Mutations in a nanobody against an Atopomonas lipoprotein-sorting protein

The surface covered by the binder was a largely hydrophobic stretch of strands, bordered by loops and a helix, on an outer membrane lipoprotein-sorting protein from Atopomonas. The binder was a nanobody of 122 residues. All structures and outcomes described here were computed, and none was measured in a laboratory.

Target sequence: MMRAVCFALALLASHAWGFDLAALEQQLAHHQRIHGQFSQSRFIPGLAAPLQSHGRFVMDRQQGLLWQLAQPWQLNLRLTAQGLAQQQDGQWLSLNAQHASSHTSRLFLALLRGDRAELDKLFDSQLSGSSAQWQLTLQPKSLLLKQIFTRIEVRGGALLEQIDLHDTSGEHTRLTFSAQHTDQPLSPQEALDLAP

Starting nanobody: QVQLVESGGGSVQPGGSLRLSCVVSGYTFGIVAIGWFRQVPGKGLEWVSGIITSSGTTYYADSVKGRFTISQDNAKNTVYLQMNSLKPEDTAMYYCAAHEINTYVFIDYWYWGKGTQVTVSS

This is the structural model for those sequences.
Amino acid sequence: MMRAVCFALALLASHAWGFDLAALEQQLAHHQRIHGQFSQSRFIPGLAAPLQSHGRFVMDRQQGLLWQLAQPWQLNLRLTAQGLAQQQDGQWLSLNAQHASSHTSRLFLALLRGDRAELDKLFDSQLSGSSAQWQLTLQPKSLLLKQIFTRIEVRGGALLEQIDLHDTSGEHTRLTFSAQHTDQPLSPQEALDLAP
Amino acid sequence: QVQLVESGGGSVQPGGSLRLSCVVSGYTFGIVAIGWFRQVPGKGLEWVSGIITSSGTTYYADSVKGRFTISQDNAKNTVYLQMNSLKPEDTAMYYCAAHEINTYVFIDYWYWGKGTQVTVSS
């Protein structure tokens, strides 16, 4: 009797105060797989127009990320447990792990996966809005990250829809996602591309 | 840090030729492509040509296909743009850009030169 009353009051309290980081984490972590399109704009001080790139992606929580740039040139990339690789002539060529991408790649994967614990290691976060329309502001914690980013702004609804990266050089990158489809099976080719 | 220095711009009459150079220096690990972009005052940035550094595969915008040739000399860390049959509409500031894959997968990272001016006057 008293345990059911305490449970009911907890449910009412959660409905009254809305959307928090734990709810966002659960919402973003819900889907096993996402197929979609991306568009990226990089704004460089001194250039009148941003550089743009466009392509498609597949995120699978178990196998990794397939990132298929179509413009301005064709590049097929994957990020799996074996690391980052580029496709050339039908073969996947492993790229060296000496690049600075460990922080950037971890951030992007953490955002797509809704991995709050990983994000909390790197950033102080501020969430606003609702499950249907939210914004997350990330402020870097470490001295190393503060030398790269001033802030990161993330927004979305049911899914992550936009990332704005503001770097210390005054450059700004906007990454947008569209035509996103959840939990559709990998095609045979996608399964091969993500396989070791 | 990657640095890019363009050279070879100048003034030429229509039908003439120029060869642009882009010398790439610094920590180049993770650079997957080098390309040329151009900007005409009052217009946006236009992609011109690119080369995938590992395979040598070349790409051209339709407006320059058959007239421009991109190439690389890995021994000199230099990418060239041979521009033939130049037209007044090719007048622009030309920028060399390097596309880094090490931060690229999820965020485009580009290194840019300061540009070199090409002027084709009738």

Numbering runs sequentially along each chain, without an antibody scheme. Mutations always refer to the binder, and each mutant was compared with the baseline, the best design up to that point.

The first mutant was S55T/H99F. In CDR2, S55 had grazed target Q88, while H99 in CDR3 had both hydrogen-bonded to and rested against target W73. The predicted result was a deterioration in binding. No reliable pose emerged. Phenylalanine cannot supply histidine's hydrogen bond, although S55T may also have contributed.

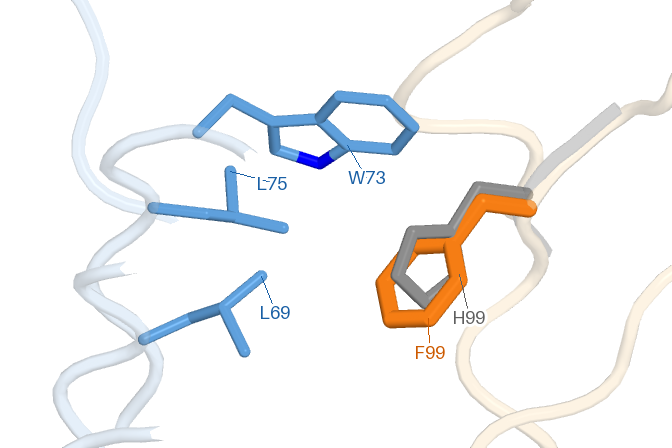
H99F beside target L69, W73 and L75, with the old side chain gray, the new one orange and target residues blue. These views use one predicted model apiece and draw its polar contacts as dashes; some don't hold up in repeat predictions, and the text doesn't count them.

W110Y changed a CDR3 tryptophan that lay against target R42, L51 and W73. It weakened predicted binding and left the complex uncertain. The smaller ring probably could not span the same patch.

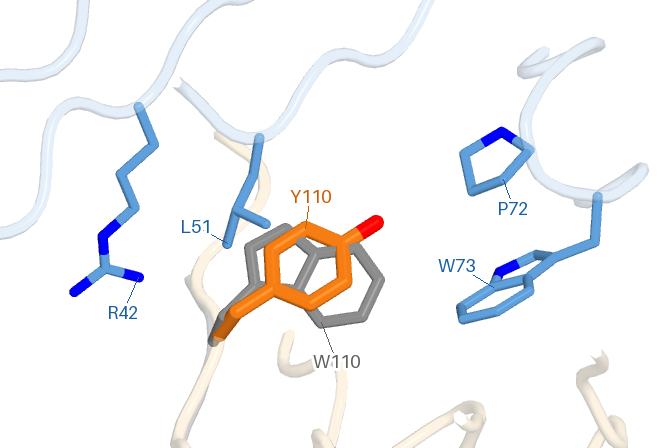
W110Y with target R42, L51, P72 and W73.

F29H altered a CDR1 ring that met target N96 and H99. This pushed predicted binding downward, with no dependable placement of the binder. A smaller, more polar ring may have covered that loop less well.

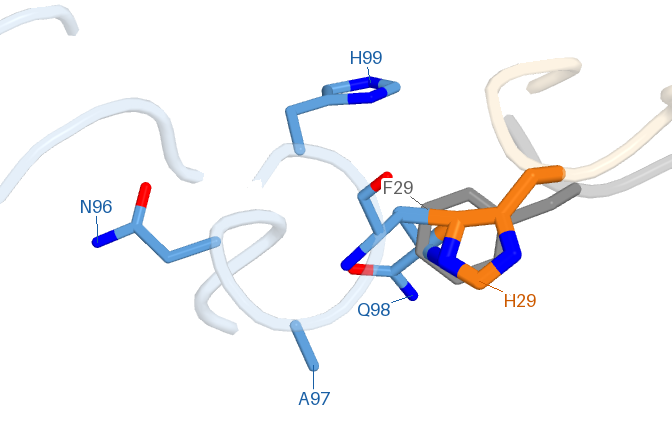
F29H with target N96, A97, Q98 and H99.

Y27W/I107N combined a CDR1 position that brushed target Q98 and H99 with a CDR3 position lacking any persistent contact. Carrying both, the binder was predicted to be impaired. Its pose was unresolved, and the old contacts offered little explanation.

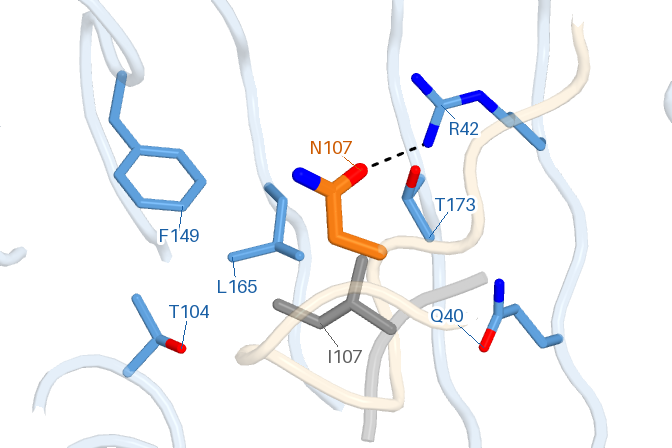
I107N with target Q40, R42, T104, F149 and L165.

H99I replaced only the histidine bonded to target W73. The expected effect on affinity was detrimental, and no trustworthy complex formed. Like phenylalanine, isoleucine lacks a polar side chain, which suggested that hydrophobic contact alone was insufficient here.

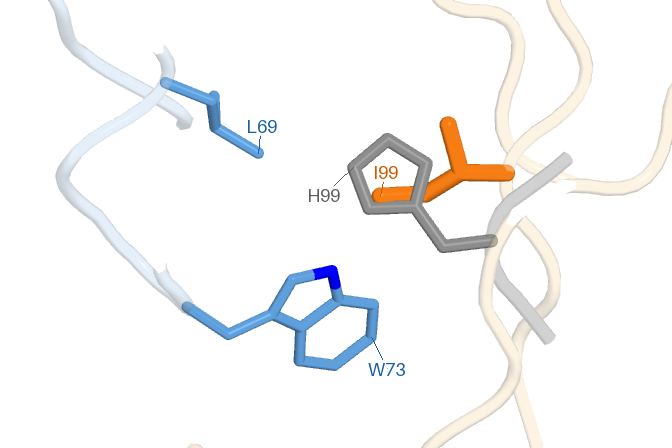
H99I with target L69 and W73.

Y27G/F29L removed both CDR1 rings lying along target N96, Q98 and H99. With these mutations, predicted binding fell sharply and the pose became indeterminate. Lost aromatic surface and a more flexible backbone were both plausible causes.

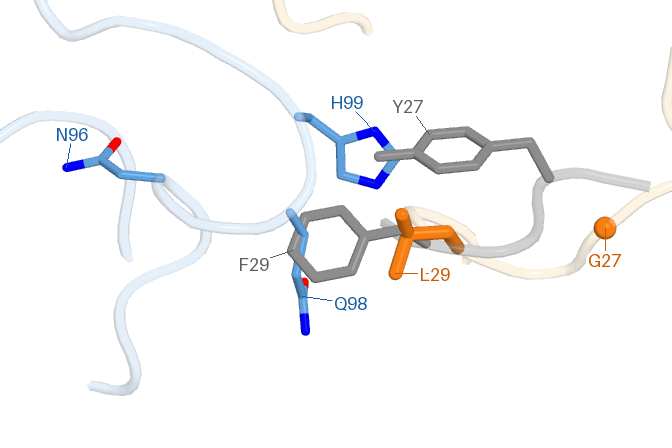
F29L and Y27G with target N96, Q98 and H99.

In Y27Q/N102H/F106W, Y27 had skimmed target Q98 and H99, N102 in CDR3 had skimmed target H99 to S101, and F106 had leaned on target F108. Overall, predicted binding held about steady. Neither Q27 nor H102 kept a regular contact, and W106 lay against target L165 instead. The ring at binder position 27 thus appeared dispensable.

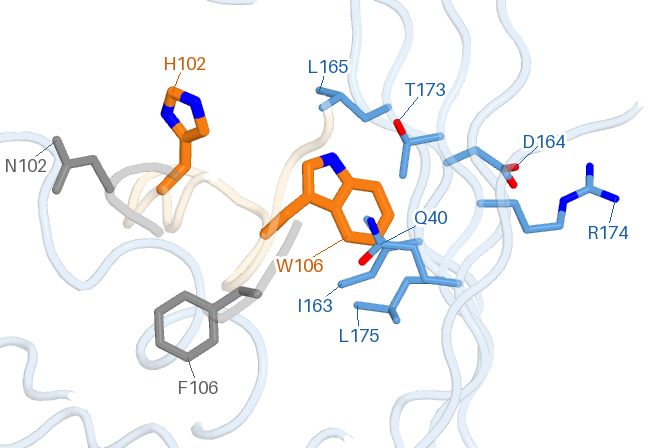
F106W and N102H with target Q40, I163, L165 and L175.

I101T changed a CDR3 residue seated among target L77, L84 and L95. It weakened modelled binding, and no convincing pose remained. Threonine is shorter and carries a hydroxyl, probably a poor match for a cluster of leucines.

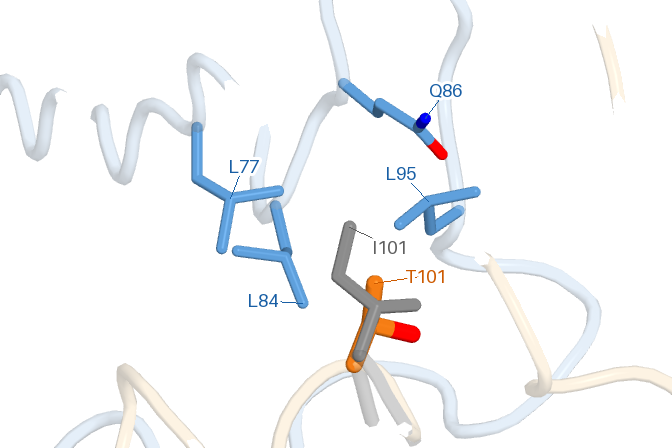
I101T with target L77, L84, Q86 and L95.

F106Y added a hydroxyl to the ring touching target F108. In essence, predicted binding did not move. Tyrosine kept that contact, so the added group seemed merely tolerated.

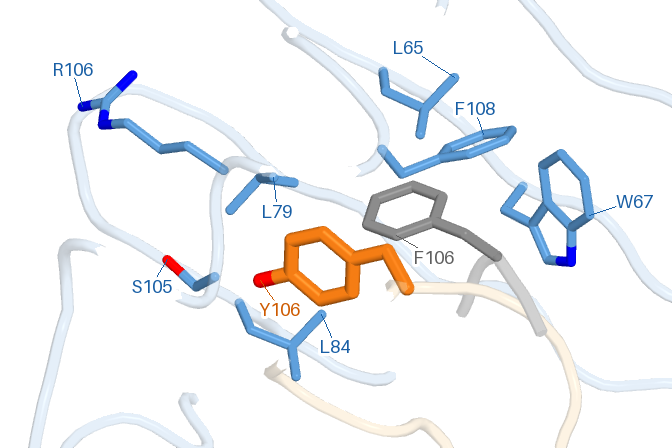
F106Y with target L65, W67, L84 and F108.

N102K/T103D altered neighboring CDR3 residues that only grazed the target, N102 at H99 to S101 and T103 at T104. Carrying this pair, the binder improved in predicted binding and became the baseline. K102 had no lasting partner, but D103 settled against target S105, while binder F29 gained target A97 and binder Y59 gained target Q74. Aspartate may have suited the polar residues of the helix, though neither mutation was tested alone.

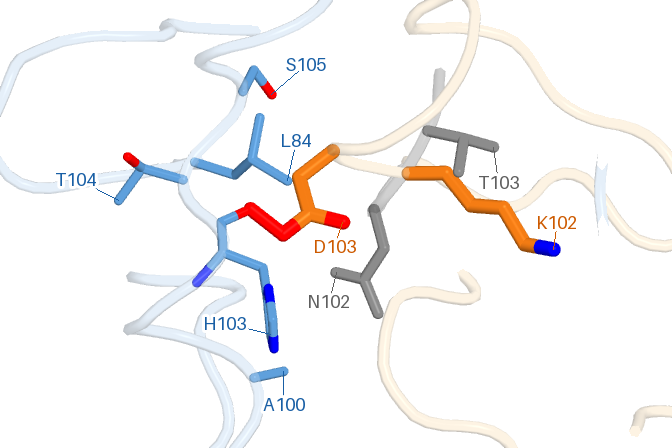
T103D and N102K with target A100, H103, T104 and S105, the old binder being laid onto the new pose.

The next mutant was I52V/V105P/F106A. I52 in CDR2 had covered target W73 and L75, V105 had touched target L165, and F106 target F108 and L165. Essentially no effect on affinity was expected, and the baseline stood. The contacts nevertheless changed considerably. V52 kept its partners, P105 reached target W67, L77, L84 and F108, and A106 met target W67, F108 and L175 while its backbone bonded to target Q40. Binder D108 exchanged its backbone bond to target Q40 for one to R42, and binder Y109 left target R42. Gains and losses may have cancelled.

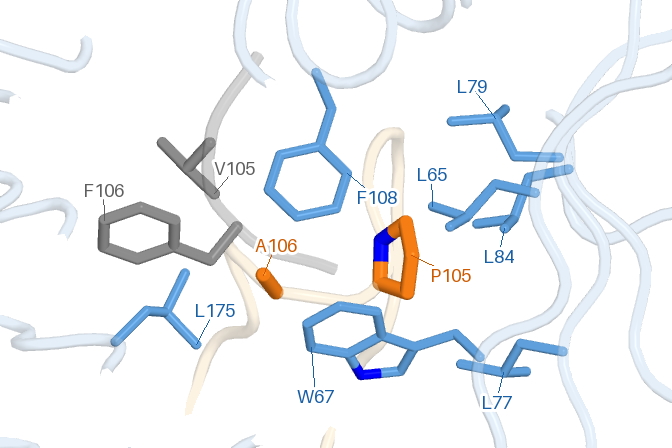
F106A and V105P with target W67, L77, L84, F108 and L175.

Y104S/V105P/F106A again replaced the residues lying on target L165 and F108, now with a CDR3 tyrosine that had brushed target L107, L145 and F149. With this combination, predicted binding went up, giving a new baseline. The pose shifted, and S104 made only glancing contacts. P105 and A106 lay against target W67 and F108, with P105 also on target L77 and the A106 backbone bonded to target Q40. Binder I107 reached target F149, binder D108 formed a salt bridge with target R42, and the binder S54 backbone bonded to target Q88, although some earlier contacts were lost. Smaller side chains may have let the loop sit closer. Because the preceding mutant also carried I52V, the gain could not be assigned to Y104S alone.

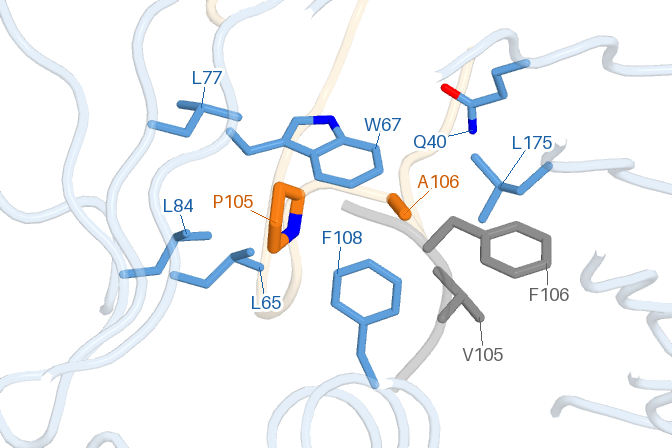
F106A and V105P with target Q40, W67, L77 and F108.

A33F enlarged a CDR1 residue resting on target W73. The outcome was a deterioration in predicted binding. F33 still touched that tryptophan, but binder F37 lost it, and binder S54 moved a hydrogen bond from target Q88 to Q86. The added bulk probably crowded a site that was already filled.

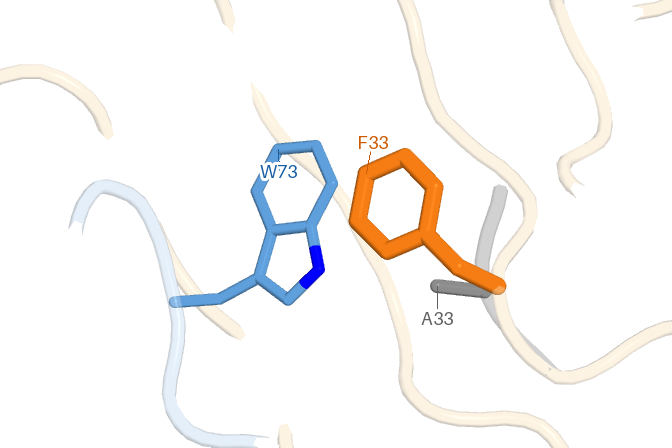
A33F with target W73.

I101T/A106P changed the isoleucine on target L77 and L95 and the alanine that touched target W67 and F108 and bonded to target Q40. The pair greatly weakened predicted binding, leaving no credible pose. I101T had already been unfavorable alone, and proline, lacking an amide hydrogen, may also have disrupted the backbone bond.

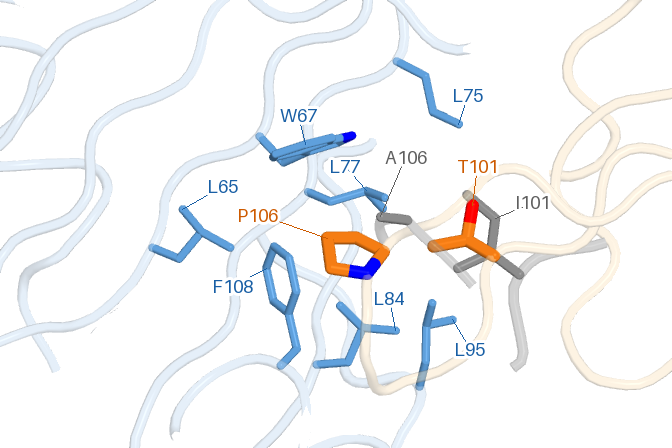
A106P and I101T with target W67, L77, L95 and F108.

Y59S removed a CDR2 ring lying on target W73 and Q74. This moved predicted binding upward, and the mutant became the baseline. S59 scarcely reached target W73, while binder W110 gained target P72. The target loop may have settled better without the ring, but the contacts did not fully explain the gain.

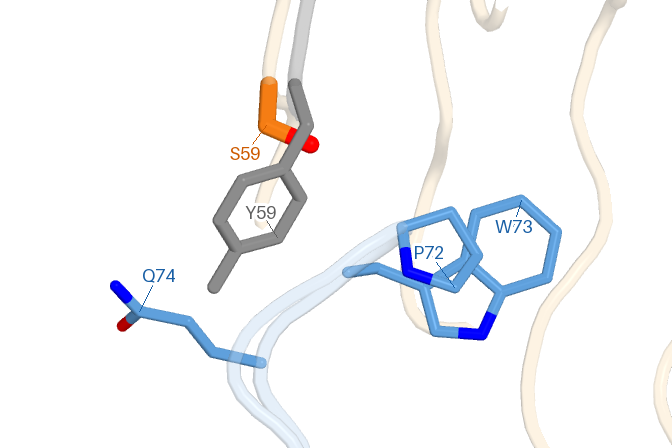
Y59S with target P72, W73 and Q74.

H99P again replaced the histidine bonded to target W73. Carrying it, the binder was predicted to be severely impaired. Proline still touched the tryptophan but made no hydrogen bond, and binder F37 and W110 both lost target P72. Small gains around binder P105 and A106 did not compensate. The missing bond was a likely cause, common to all substitutions tried here, and backbone strain may have added to it.

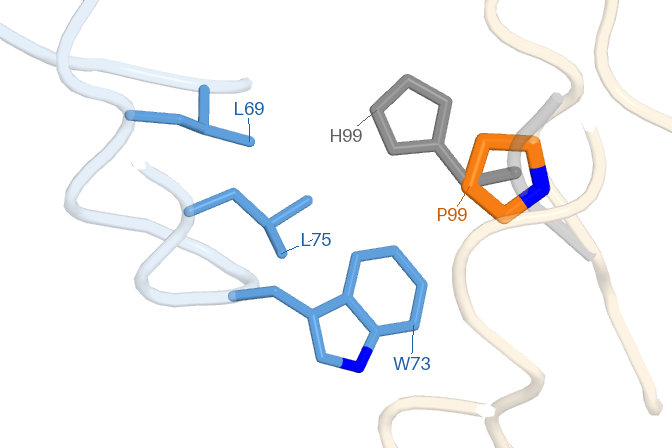
H99P with target L69, W73 and L75.

In D103Y/W110N, D103 had hydrogen-bonded to target T104 and, through backbone, to S105, while W110 had covered target R42, L51, P72 and W73. The expected effect on affinity was strongly detrimental, and the binder could not be placed with confidence. Losing the large ring was a plausible cause, given W110Y, but the share of D103Y was unknown.

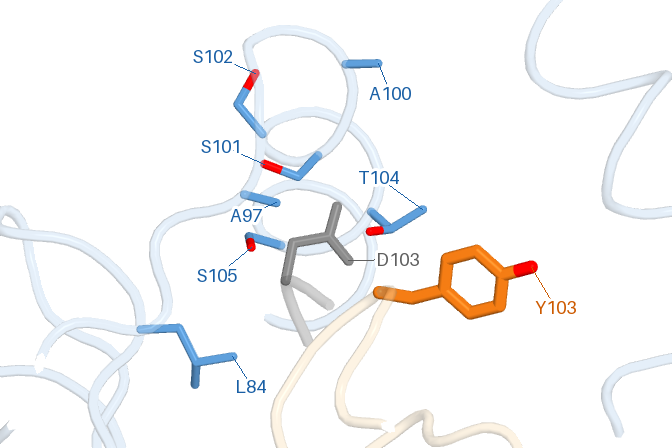
D103Y with target S102, T104 and S105, the mutant being laid onto the earlier design's pose.

S55G/I101R/D108N changed the serine against target Q88, the isoleucine on target L77 and L95, and the aspartate paired with target R42. With these applied, predicted binding dropped steeply and no settled pose was found. Placing a charge among leucines and neutralizing the salt bridge could each have been costly, but the mutations were not separated.

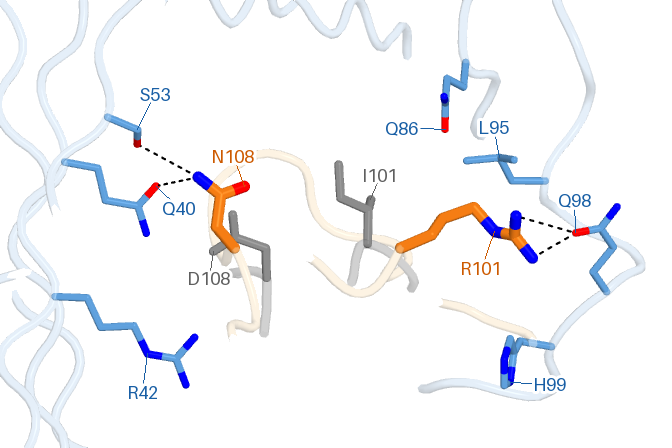
I101R and D108N with target Q40, R42, Q86 and L95.

The best design overall carried Y59S/N102K/T103D/Y104S/V105P/F106A. Its modelled interface was confident, and its predicted binding was far better than at the start.

Final nanobody: QVQLVESGGGSVQPGGSLRLSCVVSGYTFGIVAIGWFRQVPGKGLEWVSGIITSSGTTSYADSVKGRFTISQDNAKNTVYLQMNSLKPEDTAMYYCAAHEIKDSPAIDYWYWGKGTQVTVSS

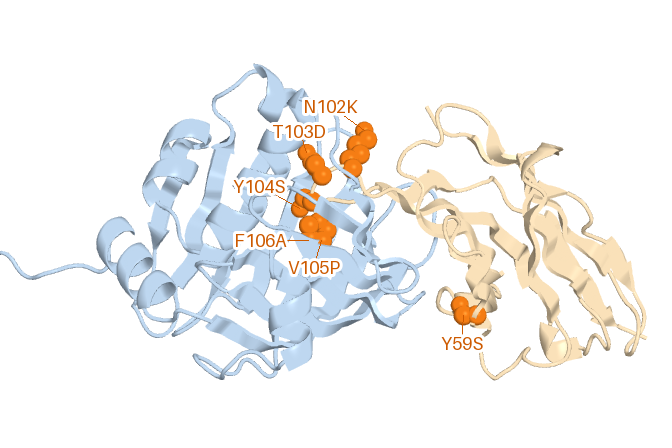
The final complex, with the target pale blue, the binder pale orange and side chains differing from the start as orange spheres.

Taken together, the predictions favored close, uncrowded packing around target W73, with a hydrogen-bonding histidine at binder position 99, a broad tryptophan at 110, and small residues at 33 and 59. Binder framework residues F37, W47 and W112 extended this cover over target P72, L51 and L47. Target L77 and L95 were best met by a hydrophobic side chain at binder position 101, and target W67 and F108 by a compact CDR3 with serine, proline and alanine at 104 to 106, favored as a set. Polar anchors accompanied this packing, joining binder D108 to target R42, binder D103 to target T104 and S105, and binder S54 to target Q88. The predictions argued against bulk at binder position 33, polar or charged residues at 101, smaller residues at 110, and loss of the hydrogen bond at 99 or, on evidence from the starting design, the phenylalanine at 29.